An arginine juts from a helix of the ESAT-6-like protein of *Faecalibacterium prausnitzii*, offering a positive tip and a long stem to pack against. Around it lie a second arginine, several acidic and polar side chains and a few hydrophobic ones. The binder aimed at this surface was an antibody Fv. Every structure and outcome here came from a prediction model, with nothing measured in the lab.

The target sequence: MAIRVDADTLHSKANELRTLLSNHNDNVGRMRTLVNNLSGEFTGAAATAYIEKFNGMESTFTQFAEMIESFATNLDTVANSFTEQDNSLAGSLKG

The starting antibody: VH: EVQLVESGGGLIQPGGSLRLSCVVSGFILSYYEMSWIRQAPGKGLEWVSVIQLGRNTKYADSVKGRFTISRDSSQNTLYLQMNSLRAEDTAVYYCARGLFQLDAWGQGTLVTVSS VL: DIQMTQSPSPLSASVGDRVTITCQASQDINKYLNWYQQKPGKAPKLLIHDASTLRAGVPSRFSGSGSGTDFTFTISSLQPEDIATYYCQQSQSSPITFGGGTKVEIK

Predicted complex (target, then binder):
């Protein structure tokens, strides 16, 4: 059974993931805006704790974004690896 | 008190480079999206660039490939590296906190690009 | 990109007048519209977000309304300190875009 890889499709899917990641980063920014707006509505120890808990998620949001970018990059790497193997094989057969 | 202070503006020839700085206080820089907004003399406001949570960056088409936004949270400083400057880049440049809602602004720094 | 059209520009009114500024988006932006005030020589200041929500500390004579594509900013009784240029800004999508501004002057 021959392995078939469509490198252009893998690159396209990598770019779709990056588009979705960009939208996710915007949504995180909107959530932060919403939470920070609460300081104009609600004050005291409970408000401070709530806002600080959301701010403490900064590393979680960053790690998730980096993971998704890595996943998209892995698709590009796989696509490029198969293109290199296919080119090498085509060159050998011509000889 | 939230404060943003821009610096680094000046007169430069077309094709030149400048780096703008924005020093912040009163908030944790890495917790916020940070934008650069510009205003050509006598004109309206134009969004230029944003650095989002983590290190994600976006640029207006008119500056993409020429401008680079960055930050150094240990120095509480936002940067805009501007390369290959053109006359149409002449403006007061503001740093601002946020993207979808710009709730704190600096005083601005003037960049003039002319021969 | 979403284009924002403001009118009138400029606008002259007397102290105590009701001032109305309109902003039209080129496509539906739901309620995701902000209003900024820029006094001469100063940076813009956010007054209203999400079409109608006044920021804390903003005087109650300022108000906003609208949704979809048509939005209105109102100063119920113009004061001398309200001389400024007012900008709308859509926050529905990137890139964020501003209206052309409305310069409010005292007659």
């Amino acid at each position: 059974m021959a392995i078939r890889v469509d490198a252009d499709t893998l690159h396209s899917k990598a770019n779709e993931l990056r588009t979705l990641l960009s939208n996710h980063n915007d949504n995180v920014g909107r959530m932060r805006t919403l939470v920070n707006n609460l300081s104009g509505e609600f004050t005291g120890a409970a408000a401070t704790a709530y806002i600080e808990k959301f701010n403490g998620m900064e590393s979680t949001f960053t790690q998730f974004a980096e993971m998704i970018e890595s996943f998209a990059t892995n698709l590009d790497t796989v696509a490029n690896s198969f293109t290199e193997q296919d080119n090498s094989l085509a060159g050998s057969l011509k000889g | 008190e939230v404060q943003l202070v821009e610096s680094g503006g000046g007169l430069i020839q077309p094709g030149g480079s400048l780096r703008l700085s924005c020093v912040v206080s009163g908030f944790i820089l890495s917790y916020y999206e940070m934008s650069w907004i510009r205003q050509a003399p006598g004109k309206g406001l134009e969004w230029v660039s944003v650095i989002q949570l983590g290190r994600n960056t976006k640029y207006a088409d008119s500056v993409k490939g020429r401008f680079t936004i960055s930050r150094d949270s240990s120095q509480n400083t936002l940067y805009l590296q501007m390369n290959s400057l053109r006359a149409e880049d002449t403006a007061v440049y503001y740093c601002a906190r946020g993207l979808f809602q710009l709730d704190a602004w600096g005083q601005g720094t003037l960049v003039t690009v002319s021969s | 990109d979403i284009q924002m059209t403001q009118s009138p520009s400029p606008l002259s009114a007397s102290v105590g007048d009701r001032v109305t500024i309109t902003c039209q988006a080129s496509q539906d932006i739901n309620k995701y519209l902000n209003w900024y005030q820029q006094k001469p020589g100063k940076a813009p200041k956010l007054l209203i977000h999400d079409a109608s929500t006044l920021r804390a500390g903003v005087p109650s004579r300022f108000s906003g309304s609208g949704s979809g594509t048509d939005f209105t900013f109102t100063i119920s009784s113009l004061q001398p300190e309200d001389i400024a240029t007012y900008y709308c800004q859509q926050s529905q999508s990137s890139p964020i875009t501003f209206g052309g501004g409305t310069k409010v002057e005292i007659k």

Heavy and light chain residues carry the prefixes H: and L:, and target residues have none. Numbering is sequential along each chain, rather than by an antibody scheme. Each design was built on the best one so far, the baseline, and compared with it.

## H:Q52T, H:R55Y and H:Q101S

The design combining H:Q52T, H:R55Y and H:Q101S scored below the baseline. H:Q52 had hydrogen-bonded to D26, H:R55 had formed a salt bridge with E66, and H:Q101 had rested against T33. Threonine and serine have less reach than glutamine, and tyrosine has no charge, but the complex was too uncertain to show which loss mattered.

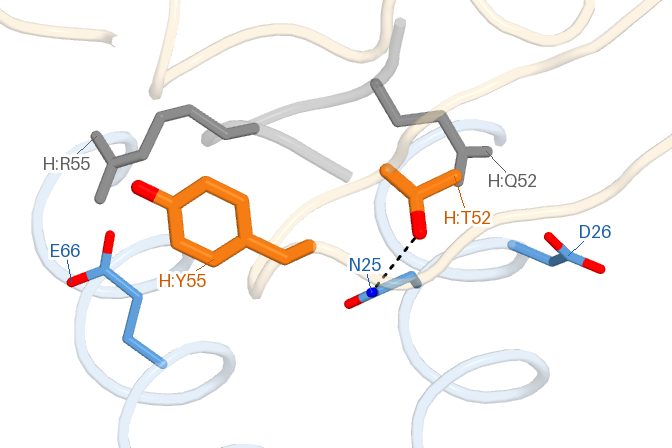
H:Q52T and H:R55Y near N25, D26 and E66, with old side chains in gray, new ones in orange and target residues in blue. Only one of the repeated predictions is pictured each time, with dashes for its possible hydrogen bonds; only those that persist from model to model count as bonds in the text.

## H:R55K

On its own, H:R55K was predicted to be tolerated. The arginine's salt bridge to E66 disappeared, and the lysine found no steady partner despite keeping the charge. That bridge apparently contributed little in the starting design.

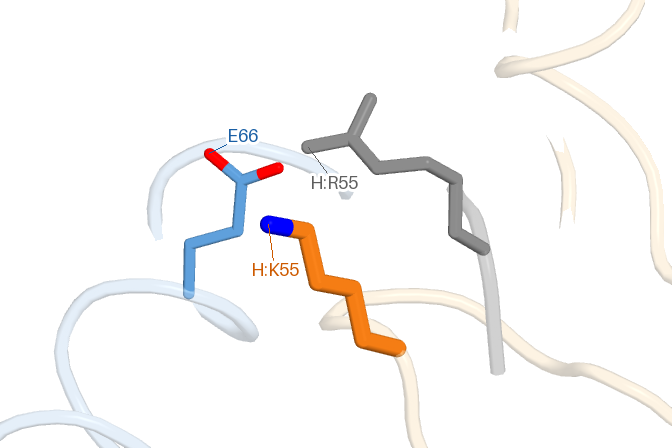
H:R55K beside E66.

## H:R55K, H:F100N and H:Q101M

Joining H:R55K to H:F100N and H:Q101M made the antibody far less likely to bind, by the model, and left no reliable pose. Since the lysine was harmless alone, suspicion fell on the CDR-H3 pair. H:F100 had laid its ring against D26 and R30, a broad contact that asparagine would struggle to replace, though the change at H:101 beside T33 could also have contributed.

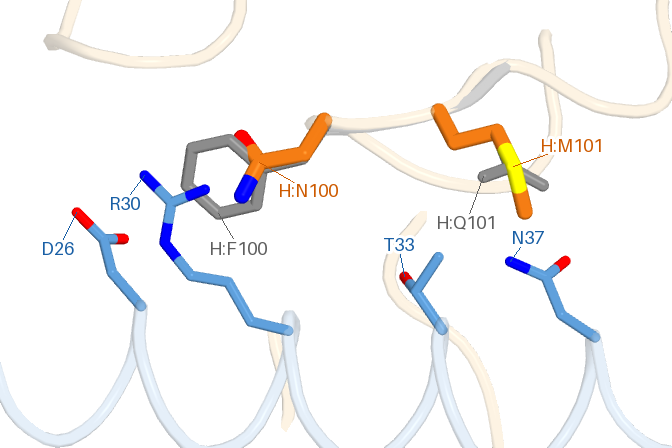
H:F100N and H:Q101M laid onto the earlier pose, with D26, R30, T33 and N37.

## H:Y31Q, H:L53K and H:K58Y

Together, H:Y31Q, H:L53K and H:K58Y were expected to hurt. H:Y31 had packed against N55 and E58 and made a backbone hydrogen bond to R32, whereas glutamine only grazed N55. Position H:53 left F61 for R32, E58 and N55. At H:58, tyrosine gave up the lysine's hydrogen bond to S22 and salt bridge to D26.

The pose shifted, and H:Q52 also lost D26. New contacts, including a salt bridge from H:E33 to R32, evidently did not compensate.

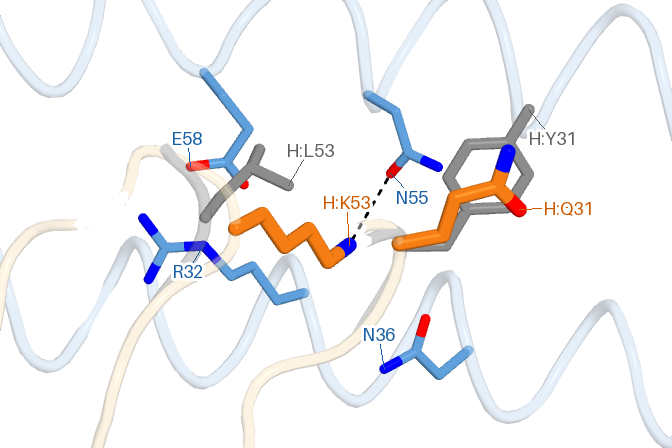
H:L53K and H:Y31Q near R32, N55 and E58, with the old binder laid onto the new pose.

## L:S91R, L:S93D and L:S94Y

In CDR-L3, the trio L:S91R, L:S93D and L:S94Y was predicted to be severely damaging. The backbone of L:S91 had hydrogen-bonded to R30, while L:S93 and L:S94 had brushed R30 and D26. The model could not place the variant with confidence. Larger side chains may have crowded the loop, and an arginine so near R30 may have been repelled.

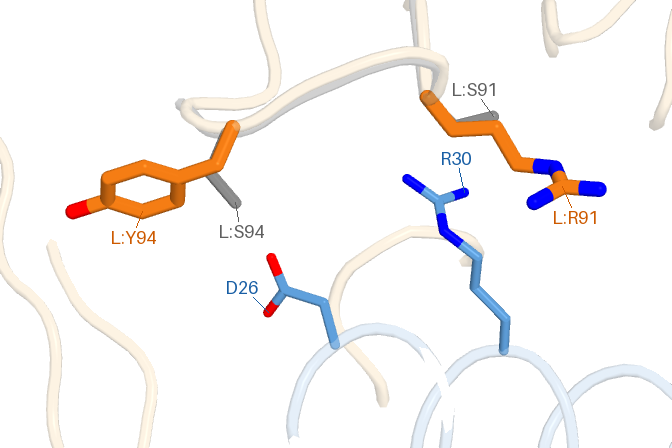
L:S91R and L:S94Y laid onto the earlier pose, next to D26 and R30.

## H:Y32F

With H:Y32F, the design scored level with the baseline. The tyrosine in CDR-H1 had only skimmed R32 and N36, and phenylalanine settled against N36. Neither the lost hydroxyl nor the added packing seemed to count for much.

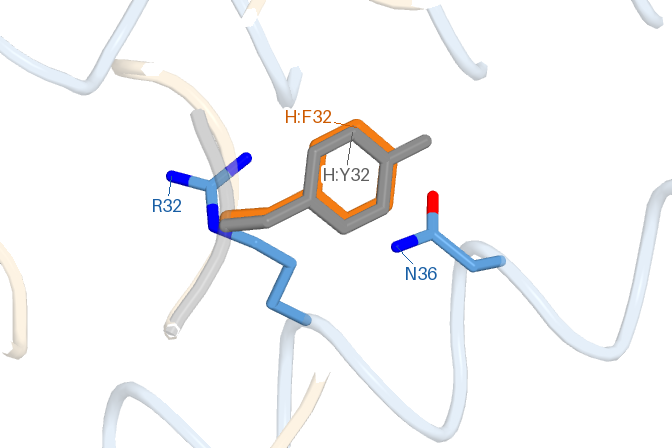
H:Y32F alongside R32 and N36.

## H:L99I

The CDR-H3 change H:L99I was also predicted to be neutral. Leucine and its isomer both made only glancing contact with D26. Elsewhere, H:E33 traded its proximity to the like-charged D26 for a salt bridge with R32, which looked favorable but brought no clear gain.

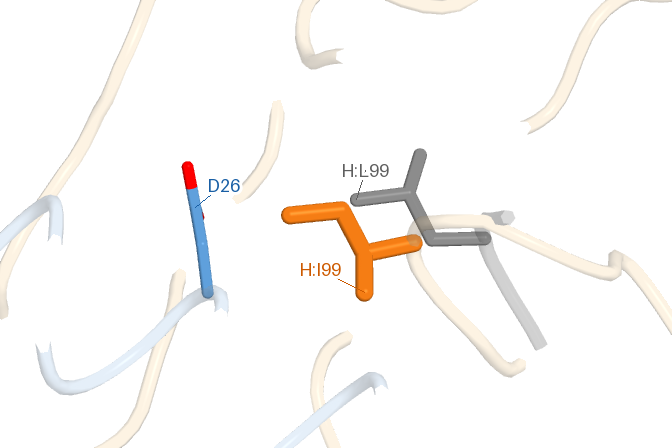
H:L99I near D26.

## H:Y32E

H:Y32E made the antibody more likely to bind, by the model. Where tyrosine had hardly engaged the target, glutamate packed against R32, formed a salt bridge with it and hydrogen-bonded to N36. Since phenylalanine had made no difference, the likely advantage was a carboxylate within reach of the arginine.

H:E33 also moved against G29 and away from D26, while H:Y31 lost its backbone bond to R32. This design became the baseline.

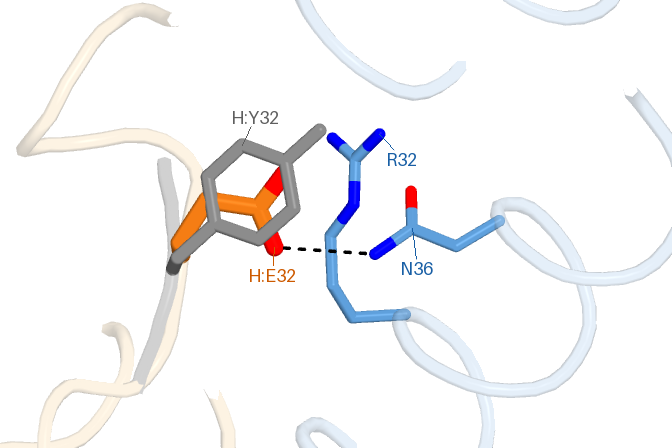
H:Y32E with R32 and N36.

## H:E32Y, H:L53F and H:Q101A

A design carrying the reversion H:E32Y with H:L53F and H:Q101A scored far below the new baseline, and its pose was unresolved. It removed the glutamate that paired with R32 and the glutamine that lay on T33 and by now hydrogen-bonded to N37. It also put a bulkier ring where H:L53 had fitted against V28 and R32. The reversion probably cost something, but the shares could not be separated.

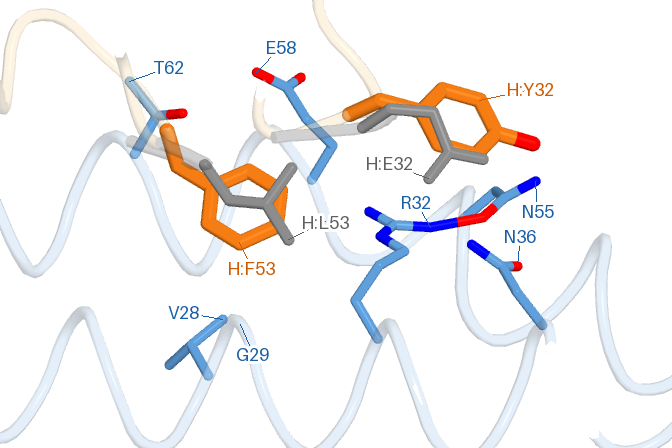
H:L53F and H:E32Y among V28, R32, N36 and E58.

## H:I28P, H:M34I and H:N56F

The combination of H:I28P, H:M34I and H:N56F was predicted to be advantageous. Positions H:28 and H:34 had no steady target contact before or after. In CDR-H2, H:N56 had touched and hydrogen-bonded to N25 alone, but phenylalanine spread across L21, N25, A65, E66 and E69. A ring plausibly suits this patch, covering leucine, alanine and the carbon stems of the polar residues. The other two changes may still have helped by shaping CDR-H1.

H:R55 added a salt bridge to E69, and H:Y31 regained its backbone bond to R32 and swapped N55 for S59. H:E32 lost its bond to N36. All three changes were carried into the baseline.

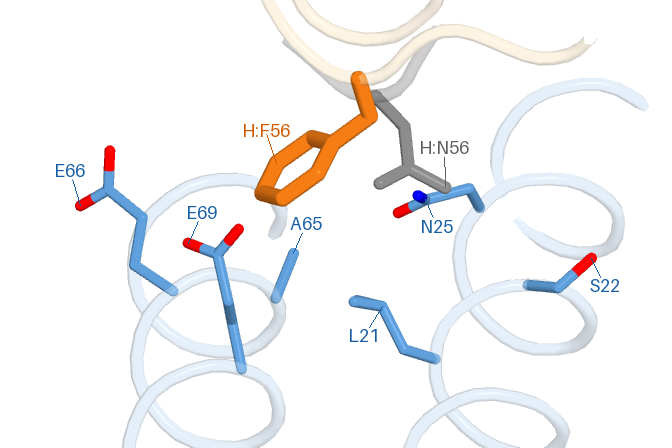
H:N56F amid L21, N25, A65, E66 and E69.

## H:E33Y, H:L53G and H:F100Y

Making H:E33Y, H:L53G and H:F100Y at once was expected to hurt badly, and no dependable complex emerged. Glycine removed the side chain that now leaned on F61. The tyrosines added bulk at H:33, close to N25, G29 and R32, and a hydroxyl to the ring covering D26, G29 and R30. Either lost packing or crowding could have been responsible.

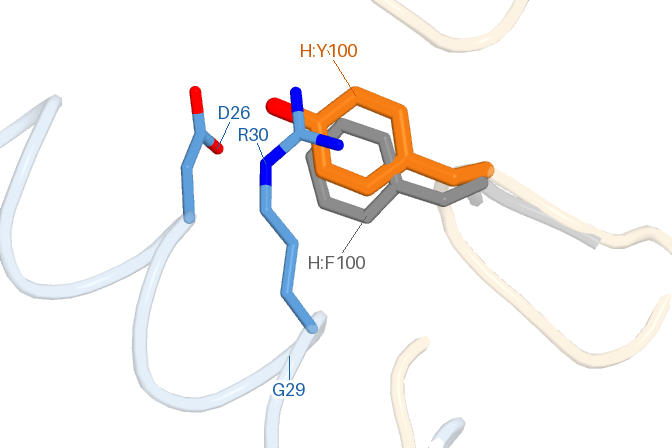
H:F100Y laid onto the earlier pose, facing D26, G29 and R30.

## H:Y31D, H:Q101I and L:H49K

With H:Y31D, H:Q101I and L:H49K, the design fell far below the baseline. Aspartate kept only a faint contact with R32, losing the backbone bond and the tyrosine's packing on E58 and S59. Its charge may also have been unwelcome near E58. Isoleucine still met T33 but could not hydrogen-bond to N37, while the lysine at framework position L:49 kept its bond to N37 without the histidine's packing.

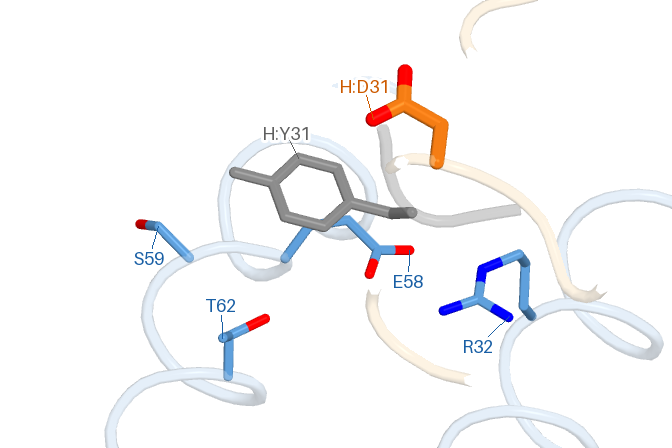
H:Y31D near R32, E58, S59 and T62.

## L:R55Q

The model's verdict was essentially unchanged by L:R55Q. This CDR-L2 position had no steady contact with the target as either arginine or glutamine, which probably explains why its charge was dispensable.

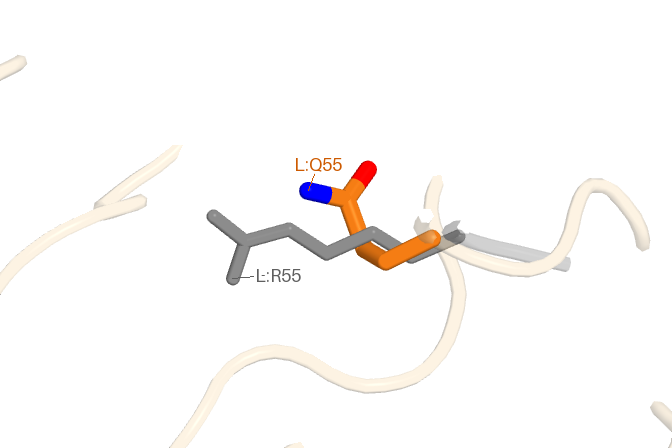
L:R55Q, with no target residue close enough to be drawn.

## L:Q92D

L:Q92D was predicted to be tolerated. Both residues hydrogen-bonded to R30 through the backbone, which can survive a side-chain swap. The added negative charge formed no salt bridge with the arginine.

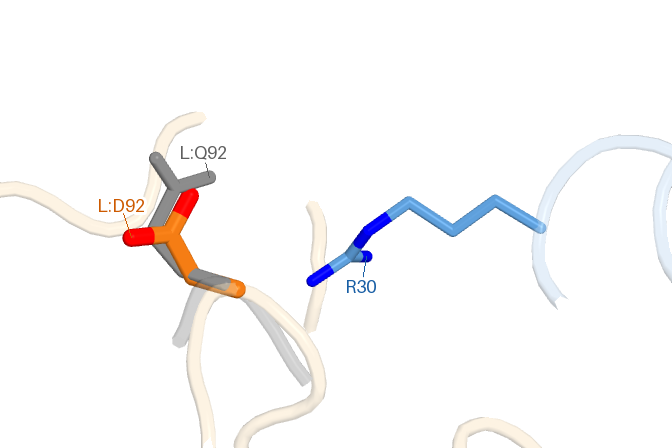
L:Q92D next to R30.

## H:Y31V, H:F56S and L:S93G

By the model, H:Y31V, H:F56S and L:S93G together left the antibody much less likely to bind. Valine scarcely reached R32 and no longer covered E58 and S59. Serine reduced the broad contact at H:56 to a hydrogen bond with N25, and glycine lost a light touch on R30. H:R55 let go of E69 and H:K58 loosened on S22, though H:E33 and H:L53 gained polar contacts. Losing both rings was the likeliest cause, but neither was tested alone.

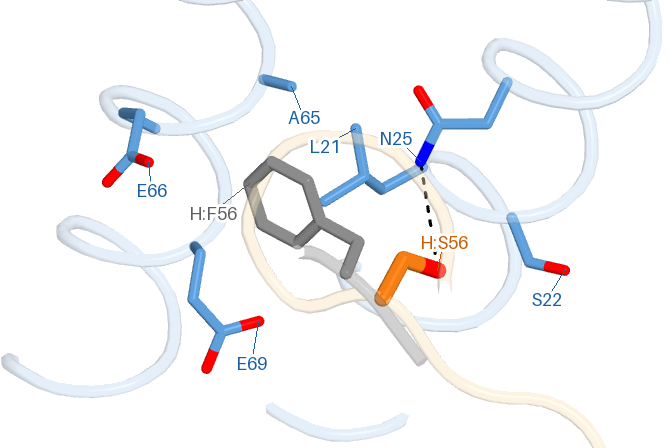
H:F56S opposite L21, N25, A65, E66 and E69.

## H:E33V

The single change H:E33V was predicted to be highly damaging. The glutamate had only brushed N25, G29 and R32, and valine still brushed G29, so direct contacts did not explain the drop. H:Y31 lost S59, H:F56 lost E69 and H:K58 lost its bond to the S22 backbone. The glutamate may have helped position the neighboring loops or offset the charge of R32.

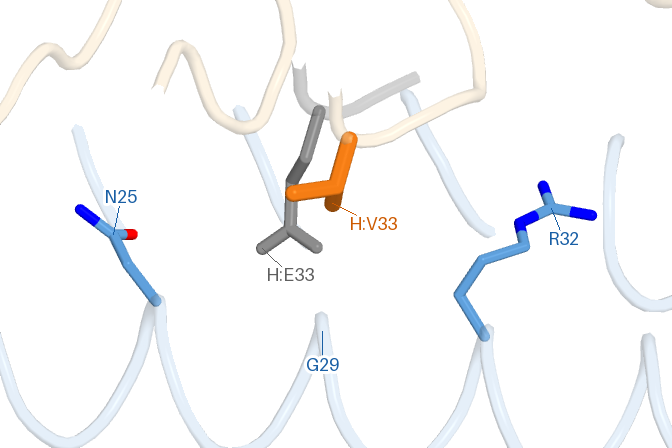
H:E33V facing N25, G29 and R32.

## H:L53Q, H:R55N and L:Q92W

The set H:L53Q, H:R55N and L:Q92W scored below the baseline. Glutamine at H:53 left F61 for N25 and V28, and asparagine at H:55 lost the salt bridges to E66 and E69. Tryptophan preserved the backbone bond to R30, which pointed toward the heavy chain changes as the cause. H:F56, H:K58 and H:F100 each lost part of their contact too.

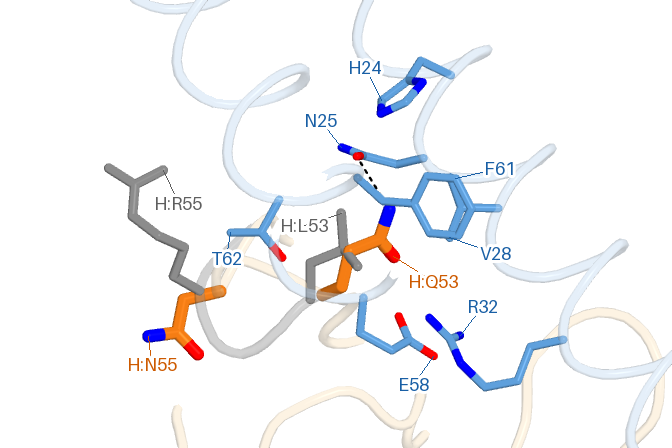
H:L53Q and H:R55N near N25, V28, E58 and F61.

## What the predictions favor

The best design carried H:I28P, H:Y32E, H:M34I and H:N56F. It scored far above the starting antibody, with a moderately confident predicted interface.

Its sequence: VH: EVQLVESGGGLIQPGGSLRLSCVVSGFPLSYEEISWIRQAPGKGLEWVSVIQLGRFTKYADSVKGRFTISRDSSQNTLYLQMNSLRAEDTAVYYCARGLFQLDAWGQGTLVTVSS VL: DIQMTQSPSPLSASVGDRVTITCQASQDINKYLNWYQQKPGKAPKLLIHDASTLRAGVPSRFSGSGSGTDFTFTISSLQPEDIATYYCQQSQSSPITFGGGTKVEIK

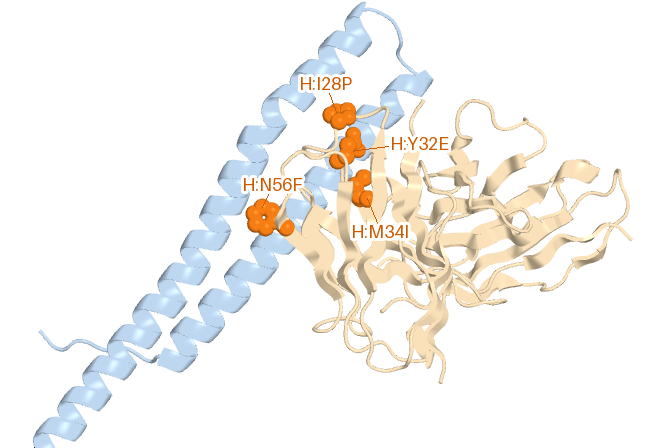
The whole final complex, with the target in pale blue, the binder in pale orange and side chains that differ from the start as orange spheres.

Near R32, the predictions favor glutamates. The one at H:32 was the only change to help by itself, although it was not among the final model's main contacts. The one at H:33 mattered far more than its light contacts suggested.

They also favor broad hydrophobic side chains: H:F56 over the patch around L21 and A65, H:F100 across D26, G29 and R30, H:Y31 against E58 and S59, and H:L53 on F61. The evidence for these came from combined changes, so their individual worth remains uncertain.

Polar contacts completed the interface. H:Q52, H:K58 and L:S94 met D26, H:K58 also held S22, H:Q101 and L:H49 bonded to N37, and the backbones of L:S91 and L:Q92 held R30. H:R55 paired with E66 and E69, though lysine served equally in the starting design.

There was room for variation at H:99, L:55 and L:92. The predictions argue against valine at H:33 and, more tentatively, against shrinking the interface rings, replacing H:L53 or loading the serines of CDR-L3 with bulk and charge.